Target, the small subunit of exodeoxyribonuclease 7 from Rhodobacter: MDDSDISGMTFEQAMAALEQVVNQLERGEVALDQSVRLSERGAKLKERCAMLLKEAEERVEKILLGEGGVPAGTVAVEGL

Starting binder, a nanobody (VHH): EVQLVESGGGLVQAGGSLRLSCVASGIKLGNNPMAWYRQPPGNERDWVATIYLDEINYADSVKGRFTVSRDNAKNTLYLQMNSLEPEDTATYYCWDYVFGIWGQGTLVTVSS

Predicted structure:
């Protein structure tokens, strides 16, 4: 089963599809075998959303630079 | 068993109109993001239109001539095709982004 269309989705597209996966599963109108397929697709959509969000967070983190870094100053002044 | 079935294709003269239907069985489409694609003879499948929530987007080549709609009571997605041109000749497919399924397609032939 190849869900290759997912890799091309924007965040908004993937979120919209994921929301409908949840709605379809919650309504209980999907047969068991289709529920398994839909759950597997939902997991891939969730992964796509998480990846795009992580990429956005990493871009913000790079802009903020110095996070987790210690100044390399050897001239730290002792005392006051 | 989940299926999408396209229908309404046929032979039409240039300048004519056709309305394609995509009927779902085994699922309810609801507000699922959906699309229409077409495959001209000997070519790859081309995007035609997407309906996403209340937003509909069209390929430039069909904008103003094609209209997408859906009827949830009939579990059906429609493509109204007006001012048809020979270049519109293709097998038309519907696609469901939620279930990741295609229909089998319906052939549209536009004669000059």
């Amino acid at each position: 089963m190849d869900d290759s269309d997912i890799s091309g989705m924007t965040f908004e597209q993937a979120m919209a599809a994921l929301e409908q996966v949840v709605n379809q599963l919650e309504r209980g109108e999907v047969a068991l075998d289709q529920s398994v397929r839909l759950s597997e697709r939902g997991a891939k959509l969730k992964e796509r959303c998480a990846m795009l969000l992580k990429e956005a967070e990493e871009r913000v983190e790079k802009i903020l630079l110095g996070e987790g870094g210690v100044p390399a100053g050897t001239v730290a002044v002792e005392g006051l | 068993e989940v299926q999408l079935v396209e229908s309404g294709g046929g032979l039409v003269q240039a300048g004519g109109s056709l309305r394609l239907s995509c009927v779902a069985s085994g699922i309810k489409l609801g507000n699922n993001p959906m699309a229409w694609y077409r495959q001209p003879p000997g070519n790859e499948r081309d995007w035609v239109a997407t309906i996403y929530l209340d937003e509909i987007n069209y390929a430039d080549s069909v904008k103003g001539r094609f209209t997408v709609s859906r009827d949830n009571a009939k579990n059906t997605l429609y493509l109204q095709m007006n001012s048809l041109e020979p270049e519109d000749t293709a097998t038309y497919y519907c696609w469901d982004y939620v279930f990741g399924i295609w229909g089998q397609g319906t052939l549209v032939t536009v004669s000059s």

The site was a largely helical surface of the target, mixing nonpolar residues (M9, A16, A17, V21, L38) with polar and charged ones (D5, Q13, Q20, Q24, R41). The binder's CDR3 lay across it, with W95 on target D5, Y97 on M9, V98 on A17, Q20 and V21, and F99 on Q24 and L38. The backbone at binder positions 97 and 98 hydrogen-bonded to target R41. From CDR1, K28 and N32 hydrogen-bonded to target Q24 and P33 rested on A16 and A17, while Y52 of CDR2 met target Q13.

Residues are numbered sequentially along each chain, not by an antibody scheme. All structures, and all verdicts on whether binding rose, fell or held, came from computation rather than measurement.

## Step 1

Three CDR3 mutations, Y to R at position 97, V to S at position 98 and F to K at position 99, gave what was expected to be a weaker binder than the start. The variant could not be placed reliably on the target. The original side chains had covered target M9, A17, V21 and L38. Their polar replacements probably suited that greasy surface poorly and brought positive charge near target R41, though no single mutation could be blamed.

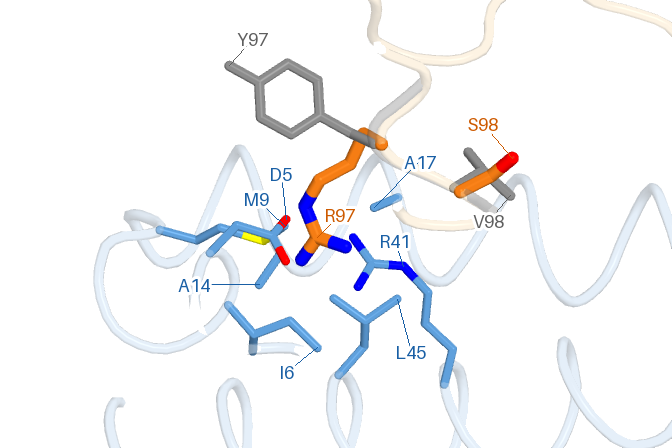
Y to R at position 97 and V to S at position 98, laid onto the earlier pose near target M9, A17 and R41, with old side chains gray, new ones orange and target residues blue. In every panel, a dashed line is a polar contact in that particular model; the text follows the consensus of the predictions, so the two can differ.

## Step 2

With N to V at position 32 and F to V at position 99, the binder was expected to be weaker, and the starting design stayed the running best. No dependable pose emerged. Valine could not make the side-chain hydrogen bond from binder N32 to target Q24, and it offered less surface than F99 had laid on target Q24 and L38. Either loss may have mattered.

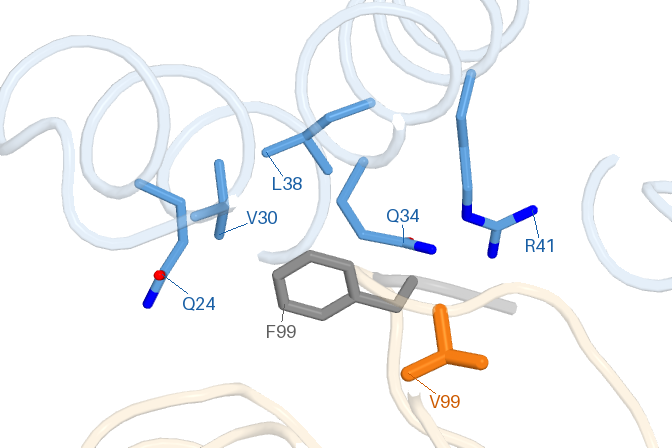
F to V at position 99, with target Q24, V30, Q34 and L38.

## Step 3

V to G at position 98 was expected to weaken binding and was dropped. The variant's position on the target was uncertain. Binder V98 had fitted against target A17, Q20 and V21. Glycine has no side chain to fill that space, and its flexibility may also have loosened the backbone that bonded to target R41.

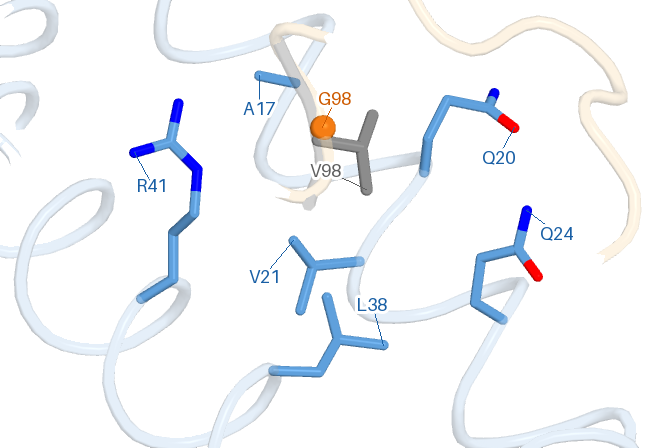
V to G at position 98, laid onto the earlier pose beside target A17, Q20 and V21.

## Step 4

Y to N at position 52 produced what was expected to be a stronger binder, and it became the running best. The tyrosine had leaned on target Q13, whereas the asparagine only grazed target A16. Binder P33 gained contact with target Q20. Removing the bulky ring may have let CDR1 settle more closely, since the new side chain itself touched so little.

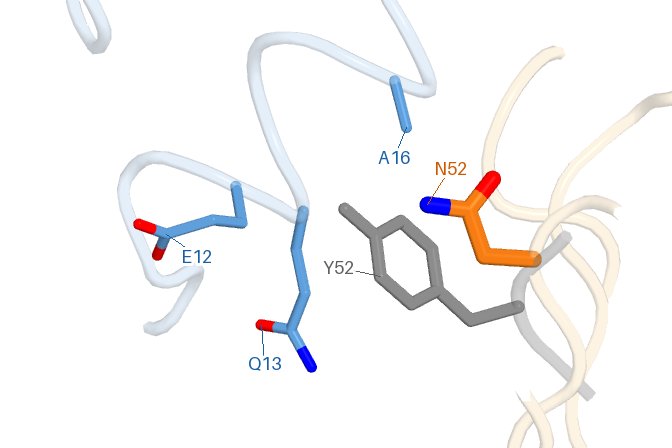
Y to N at position 52, with target E12, Q13 and A16.

## Step 5

W to H at position 95 and F to W at position 99 were together expected to make a stronger binder, and both were carried forward. Binder H95 kept the contact with target D5 and added a hydrogen bond, a natural pairing of imidazole and carboxylate. Binder F99 had by then been lying on target Q24, V30 and L38. The larger W99 spanned M1, V30, Q34 and L38 and hydrogen-bonded to Q24.

Binder G100 also gained a backbone-to-backbone bond with target D2, while binder K28 lost its bond to target Q24 and P33 left Q20. Either mutation could have supplied the gain.

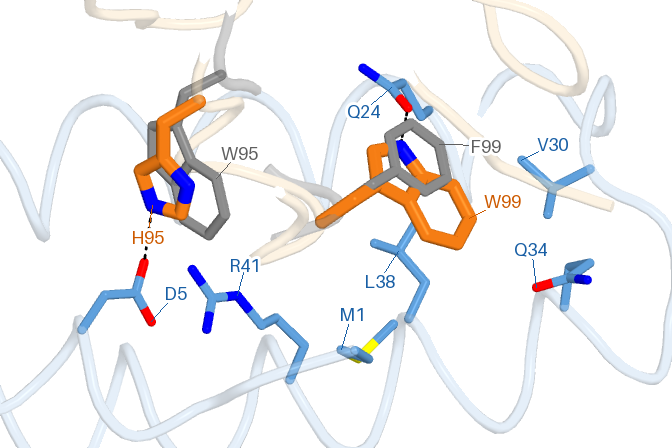
W to H at position 95 and F to W at position 99, with target M1, D5, Q24, V30, Q34 and L38.

## Step 6

After V to I at position 98, the variant was expected to be a much weaker binder and was set aside. Isoleucine made the same contacts as valine, but neighbors suffered: binder P33 left target A17, W99 lost its bond to target Q24, and G100 lost its bond to target D2. The extra carbon probably overfilled a snug space and displaced the surrounding loops.

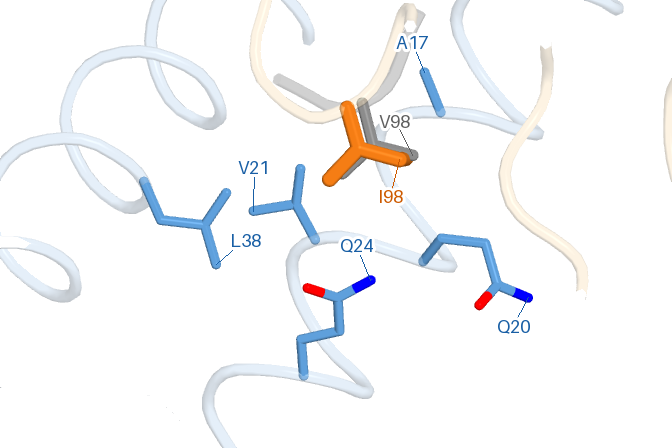
V to I at position 98, with target A17, Q20, V21 and L38.

## Step 7

Pairing P to Q at position 33 with V to I at position 98 was expected to yield a weaker binder, so neither was kept. Binder Q33 traded proline's contacts with target A16 and A17 for packing on Q13, a hydrogen bond to the Q13 backbone, and a bond from its own backbone to Q20. The backbone of binder N31 also bonded to target Q20. I98 kept valine's contacts, but binder W99 slipped off target M1. Given step 6, the isoleucine was the likelier liability.

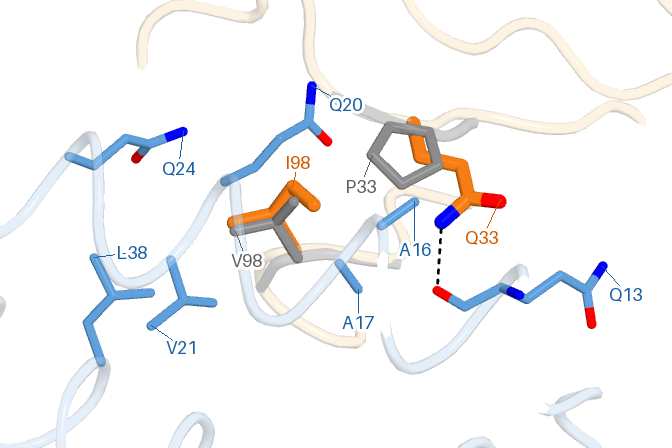
P to Q at position 33 and V to I at position 98, with target Q13, A17, Q20 and V21.

## Step 8

L to I at position 29, P to Q at position 33 and V to I at position 98 left a binder expected to be weaker than the running best, which stood. Neither residue at binder position 29 touched the target consistently. Binder Q33 and N31 bonded as in step 7, and I98 matched valine's contacts. The contacts did not explain the decline, although crowding at position 98 remained plausible.

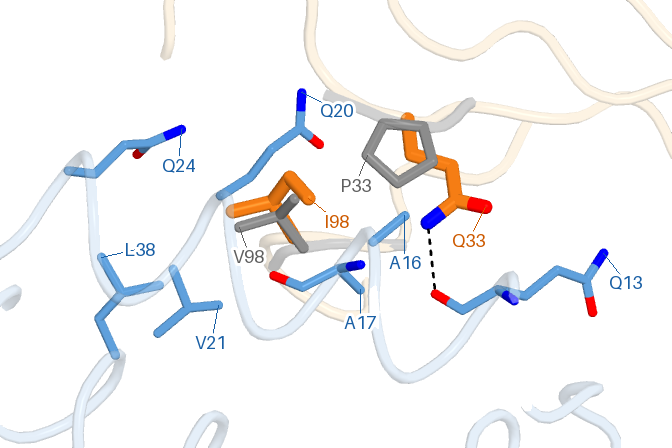
P to Q at position 33 and V to I at position 98, among target Q13, A16, Q20 and V21.

## Step 9

P to Q at position 33, made alone, was expected to leave binding about the same and was not adopted. The bonds to target Q13 and Q20 reappeared, including the one from binder N31. Unlike proline, glutamine has a backbone NH and a polar side chain, but its new bonds apparently just offset the lost packing on target A16 and A17. This pointed away from Q33 as the cause of the two preceding declines.

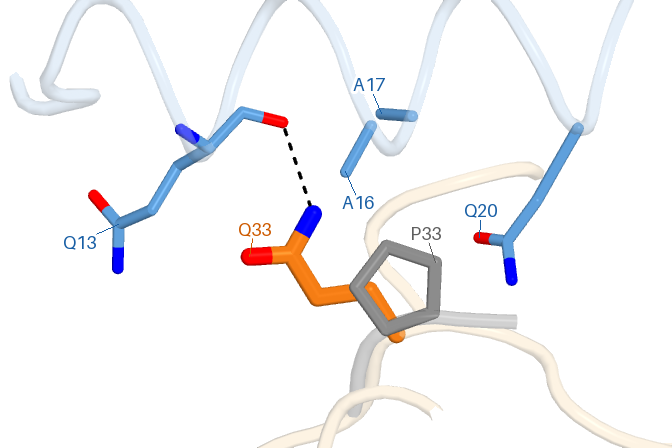
P to Q at position 33, with target Q13, A16, A17 and Q20.

## Step 10

P to Q at position 33 plus T to V at position 50 gave a binder expected to be about as strong as the running best, which was retained. Binder Q33 and N31 repeated their bonds. Binder T50 had made no lasting contact, and the similarly sized valine only brushed target Q13, probably too lightly to matter.

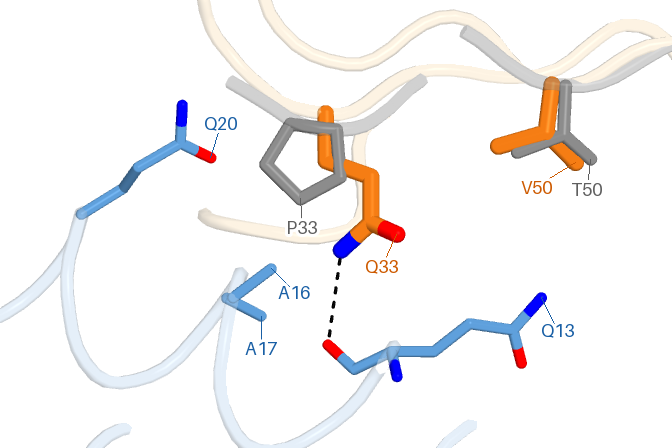
P to Q at position 33 and T to V at position 50, with target Q13, A16 and Q20.

## Step 11

K to Q at position 28 and D to G at position 96 were expected to make a far weaker binder and were discarded. Binder position 28 lost a faint contact with target Q24, while position 96 stayed at the fringe of target R41. Binder T50 even gained a hydrogen bond to target Q13, and Y97 gained packing there. These contacts did not account for the drop. Glycine may have loosened CDR3 or removed a helpful negative charge near R41, but the two mutations were not separated.

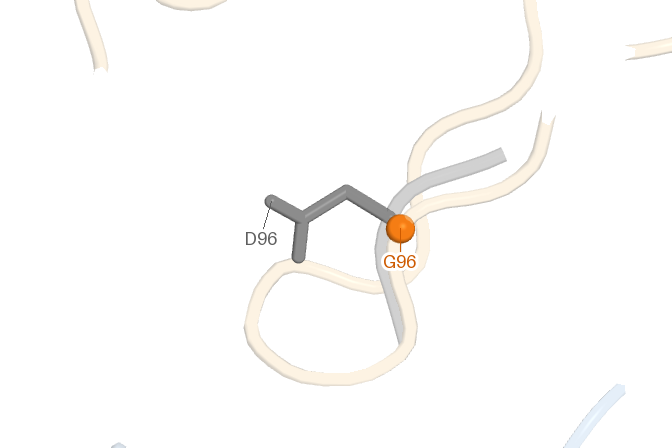
D to G at position 96, with no target residue close enough to be drawn.

## Step 12

N to D at position 31, P to Q at position 33 and Y to F at position 97 were expected to give a stronger binder, and this became the running best. Binder N31 had scarcely reached target Q20, whereas D31 bonded to it through the backbone and formed a salt bridge with target R27. Q33 made its usual bonds. Binder F97, lacking tyrosine's hydroxyl, kept target M9 and the backbone bond to R41 while adding packing on Q13.

Binder N52 gained a hydrogen bond to target Q20, though W99 and G100 lost theirs to target Q24 and D2. Since Q33 alone had been neutral, the gain probably involved D31, F97 or the combination.

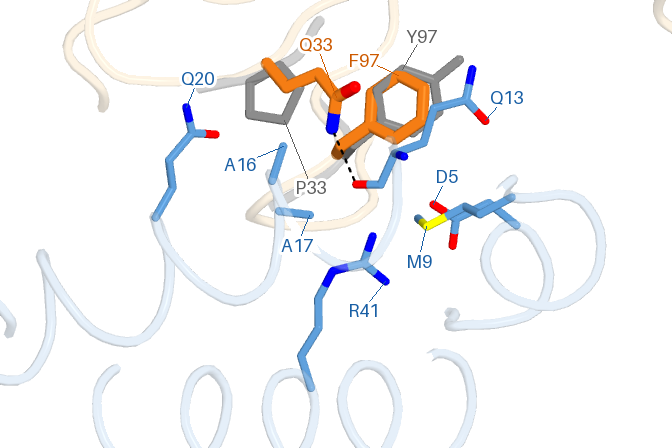
Y to F at position 97 and P to Q at position 33, with target M9, Q13, Q20 and R41.

## Step 13

With T to V at position 50 and L to Q at position 53, the binder was expected to be about equally strong, and neither mutation was kept. Both residues at binder position 50 just skimmed target Q13, and position 53 made no persistent contact before or after. These changes in polarity seemed too peripheral to count.

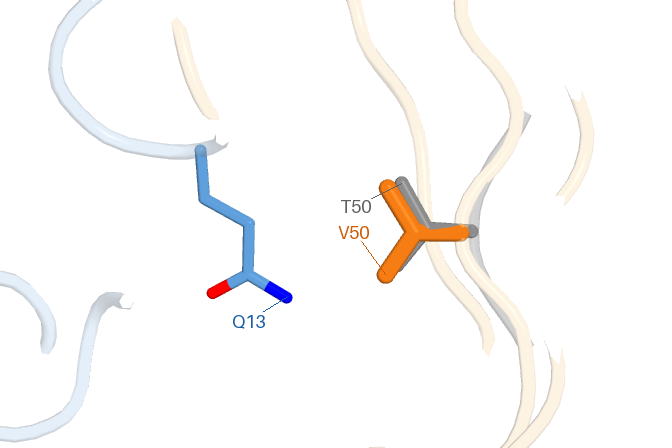
T to V at position 50, beside target Q13.

## Step 14

A weaker binder was expected from I to L at position 56 with V to I at position 98, so the running best stood. Binder position 56 had no stable contact either way, and I98 kept valine's hold on target Q20, V21 and R41. Binder W99 regained its bond to target Q24, but the D31 salt bridge to target R27 and the N52 bond to target Q20 disappeared. Extra bulk at position 98 may again have shifted the other loops.

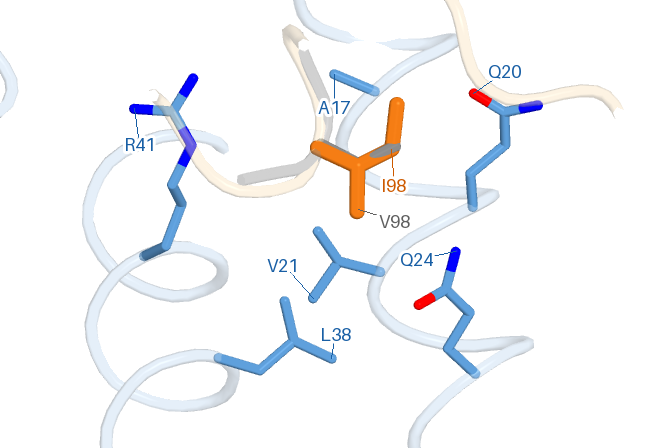
V to I at position 98, with target Q20, V21, Q24 and R41.

## Step 15

L to I at position 29 and V to I at position 98 made a variant expected to be a much weaker binder, and it was not kept. Binder position 29 still made no steady contact. I98 added packing on target A17 and binder W99 bonded to target Q24, but binder D31 lost its salt bridge with target R27. The contacts left it unclear why this decline exceeded that of step 14.

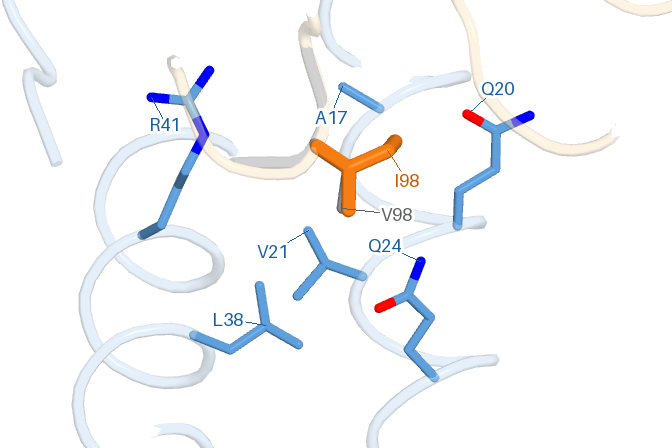
V to I at position 98, among target A17, Q20, V21 and Q24.

## Step 16

On its own, V to I at position 98 was expected to give a weaker binder, and valine stayed. Binder I98 gained target A17 but lost V21, while the links from binder D31 to target R27 and from N52 to Q20 both broke. This mutation was thus sufficient to cause the losses seen in step 14, consistent with a tight size limit.

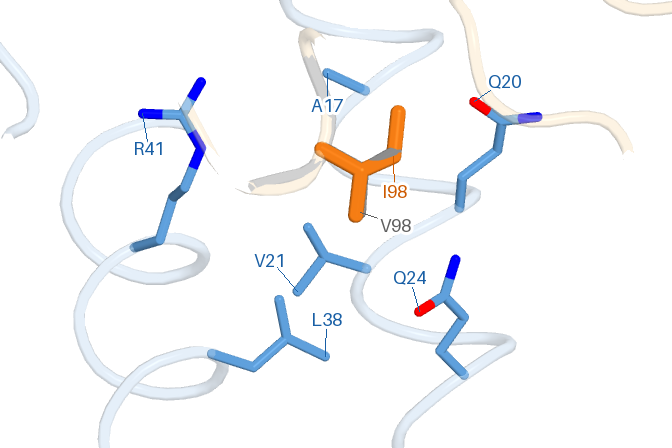
V to I at position 98, near target A17, Q20, V21 and R41.

## Step 17

T to V at position 50 was expected to make neither a stronger nor a weaker binder and was not adopted. The glancing contact with target Q13 persisted, and binder I101 picked up packing on target M1 without evident benefit. The threonine hydroxyl appeared dispensable.

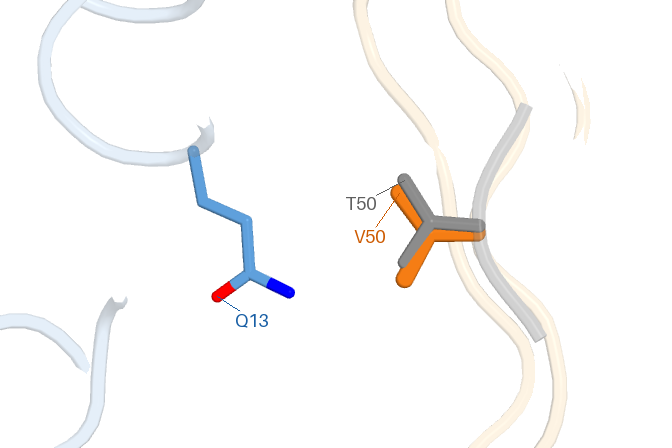
T to V at position 50, next to target Q13.

## The resulting design

The best design overall came from step 12 and carried D31, Q33, N52, H95, F97 and W99 as its mutations. It was expected to be a far stronger binder than the start, although its modelled interface was only moderately certain.

Final sequence: EVQLVESGGGLVQAGGSLRLSCVASGIKLGDNQMAWYRQPPGNERDWVATINLDEINYADSVKGRFTVSRDNAKNTLYLQMNSLEPEDTATYYCHDFVWGIWGQGTLVTVSS

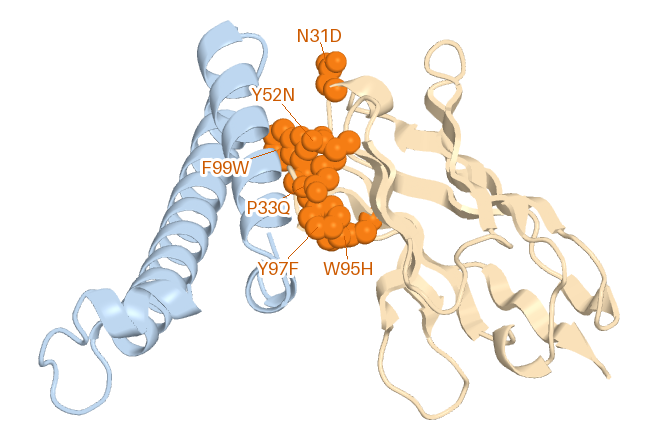
The whole final complex, with the target pale blue, the binder pale orange and side chains that differ from the start as orange spheres.

## What the target wanted

The predictions favored a nonpolar CDR3 core whose backbone bonded to target R41. Binder position 97 suited an aromatic ring on target M9 and Q13, and position 99 a large aromatic over target V30, Q34 and L38. Position 98, against target Q20 and V21, gave the clearest lesson: valine fitted, while both glycine and isoleucine were predicted to weaken binding.

Around that core, the predictions favored polar partners: H95 for target D5, D31 for target R27, N32 for target Q24 and a small N52, rather than tyrosine, near target Q20. Of these, only N52 was tested alone. Binder Q33 bonded to target Q13 and Q20 but was neutral by itself, and positions 50 and 53 tolerated the swaps tried.

The predictions argued against resizing V98, making positions 97 to 99 polar or charged, and placing valine at both 32 and 99. They also disfavored replacing K28 and D96 together, even though binder K28 ended up near the like charge of target R27. Extra hydrogen bonds or an apparently conservative swap did not guarantee a predicted gain, because contacts in neighboring loops often shifted too.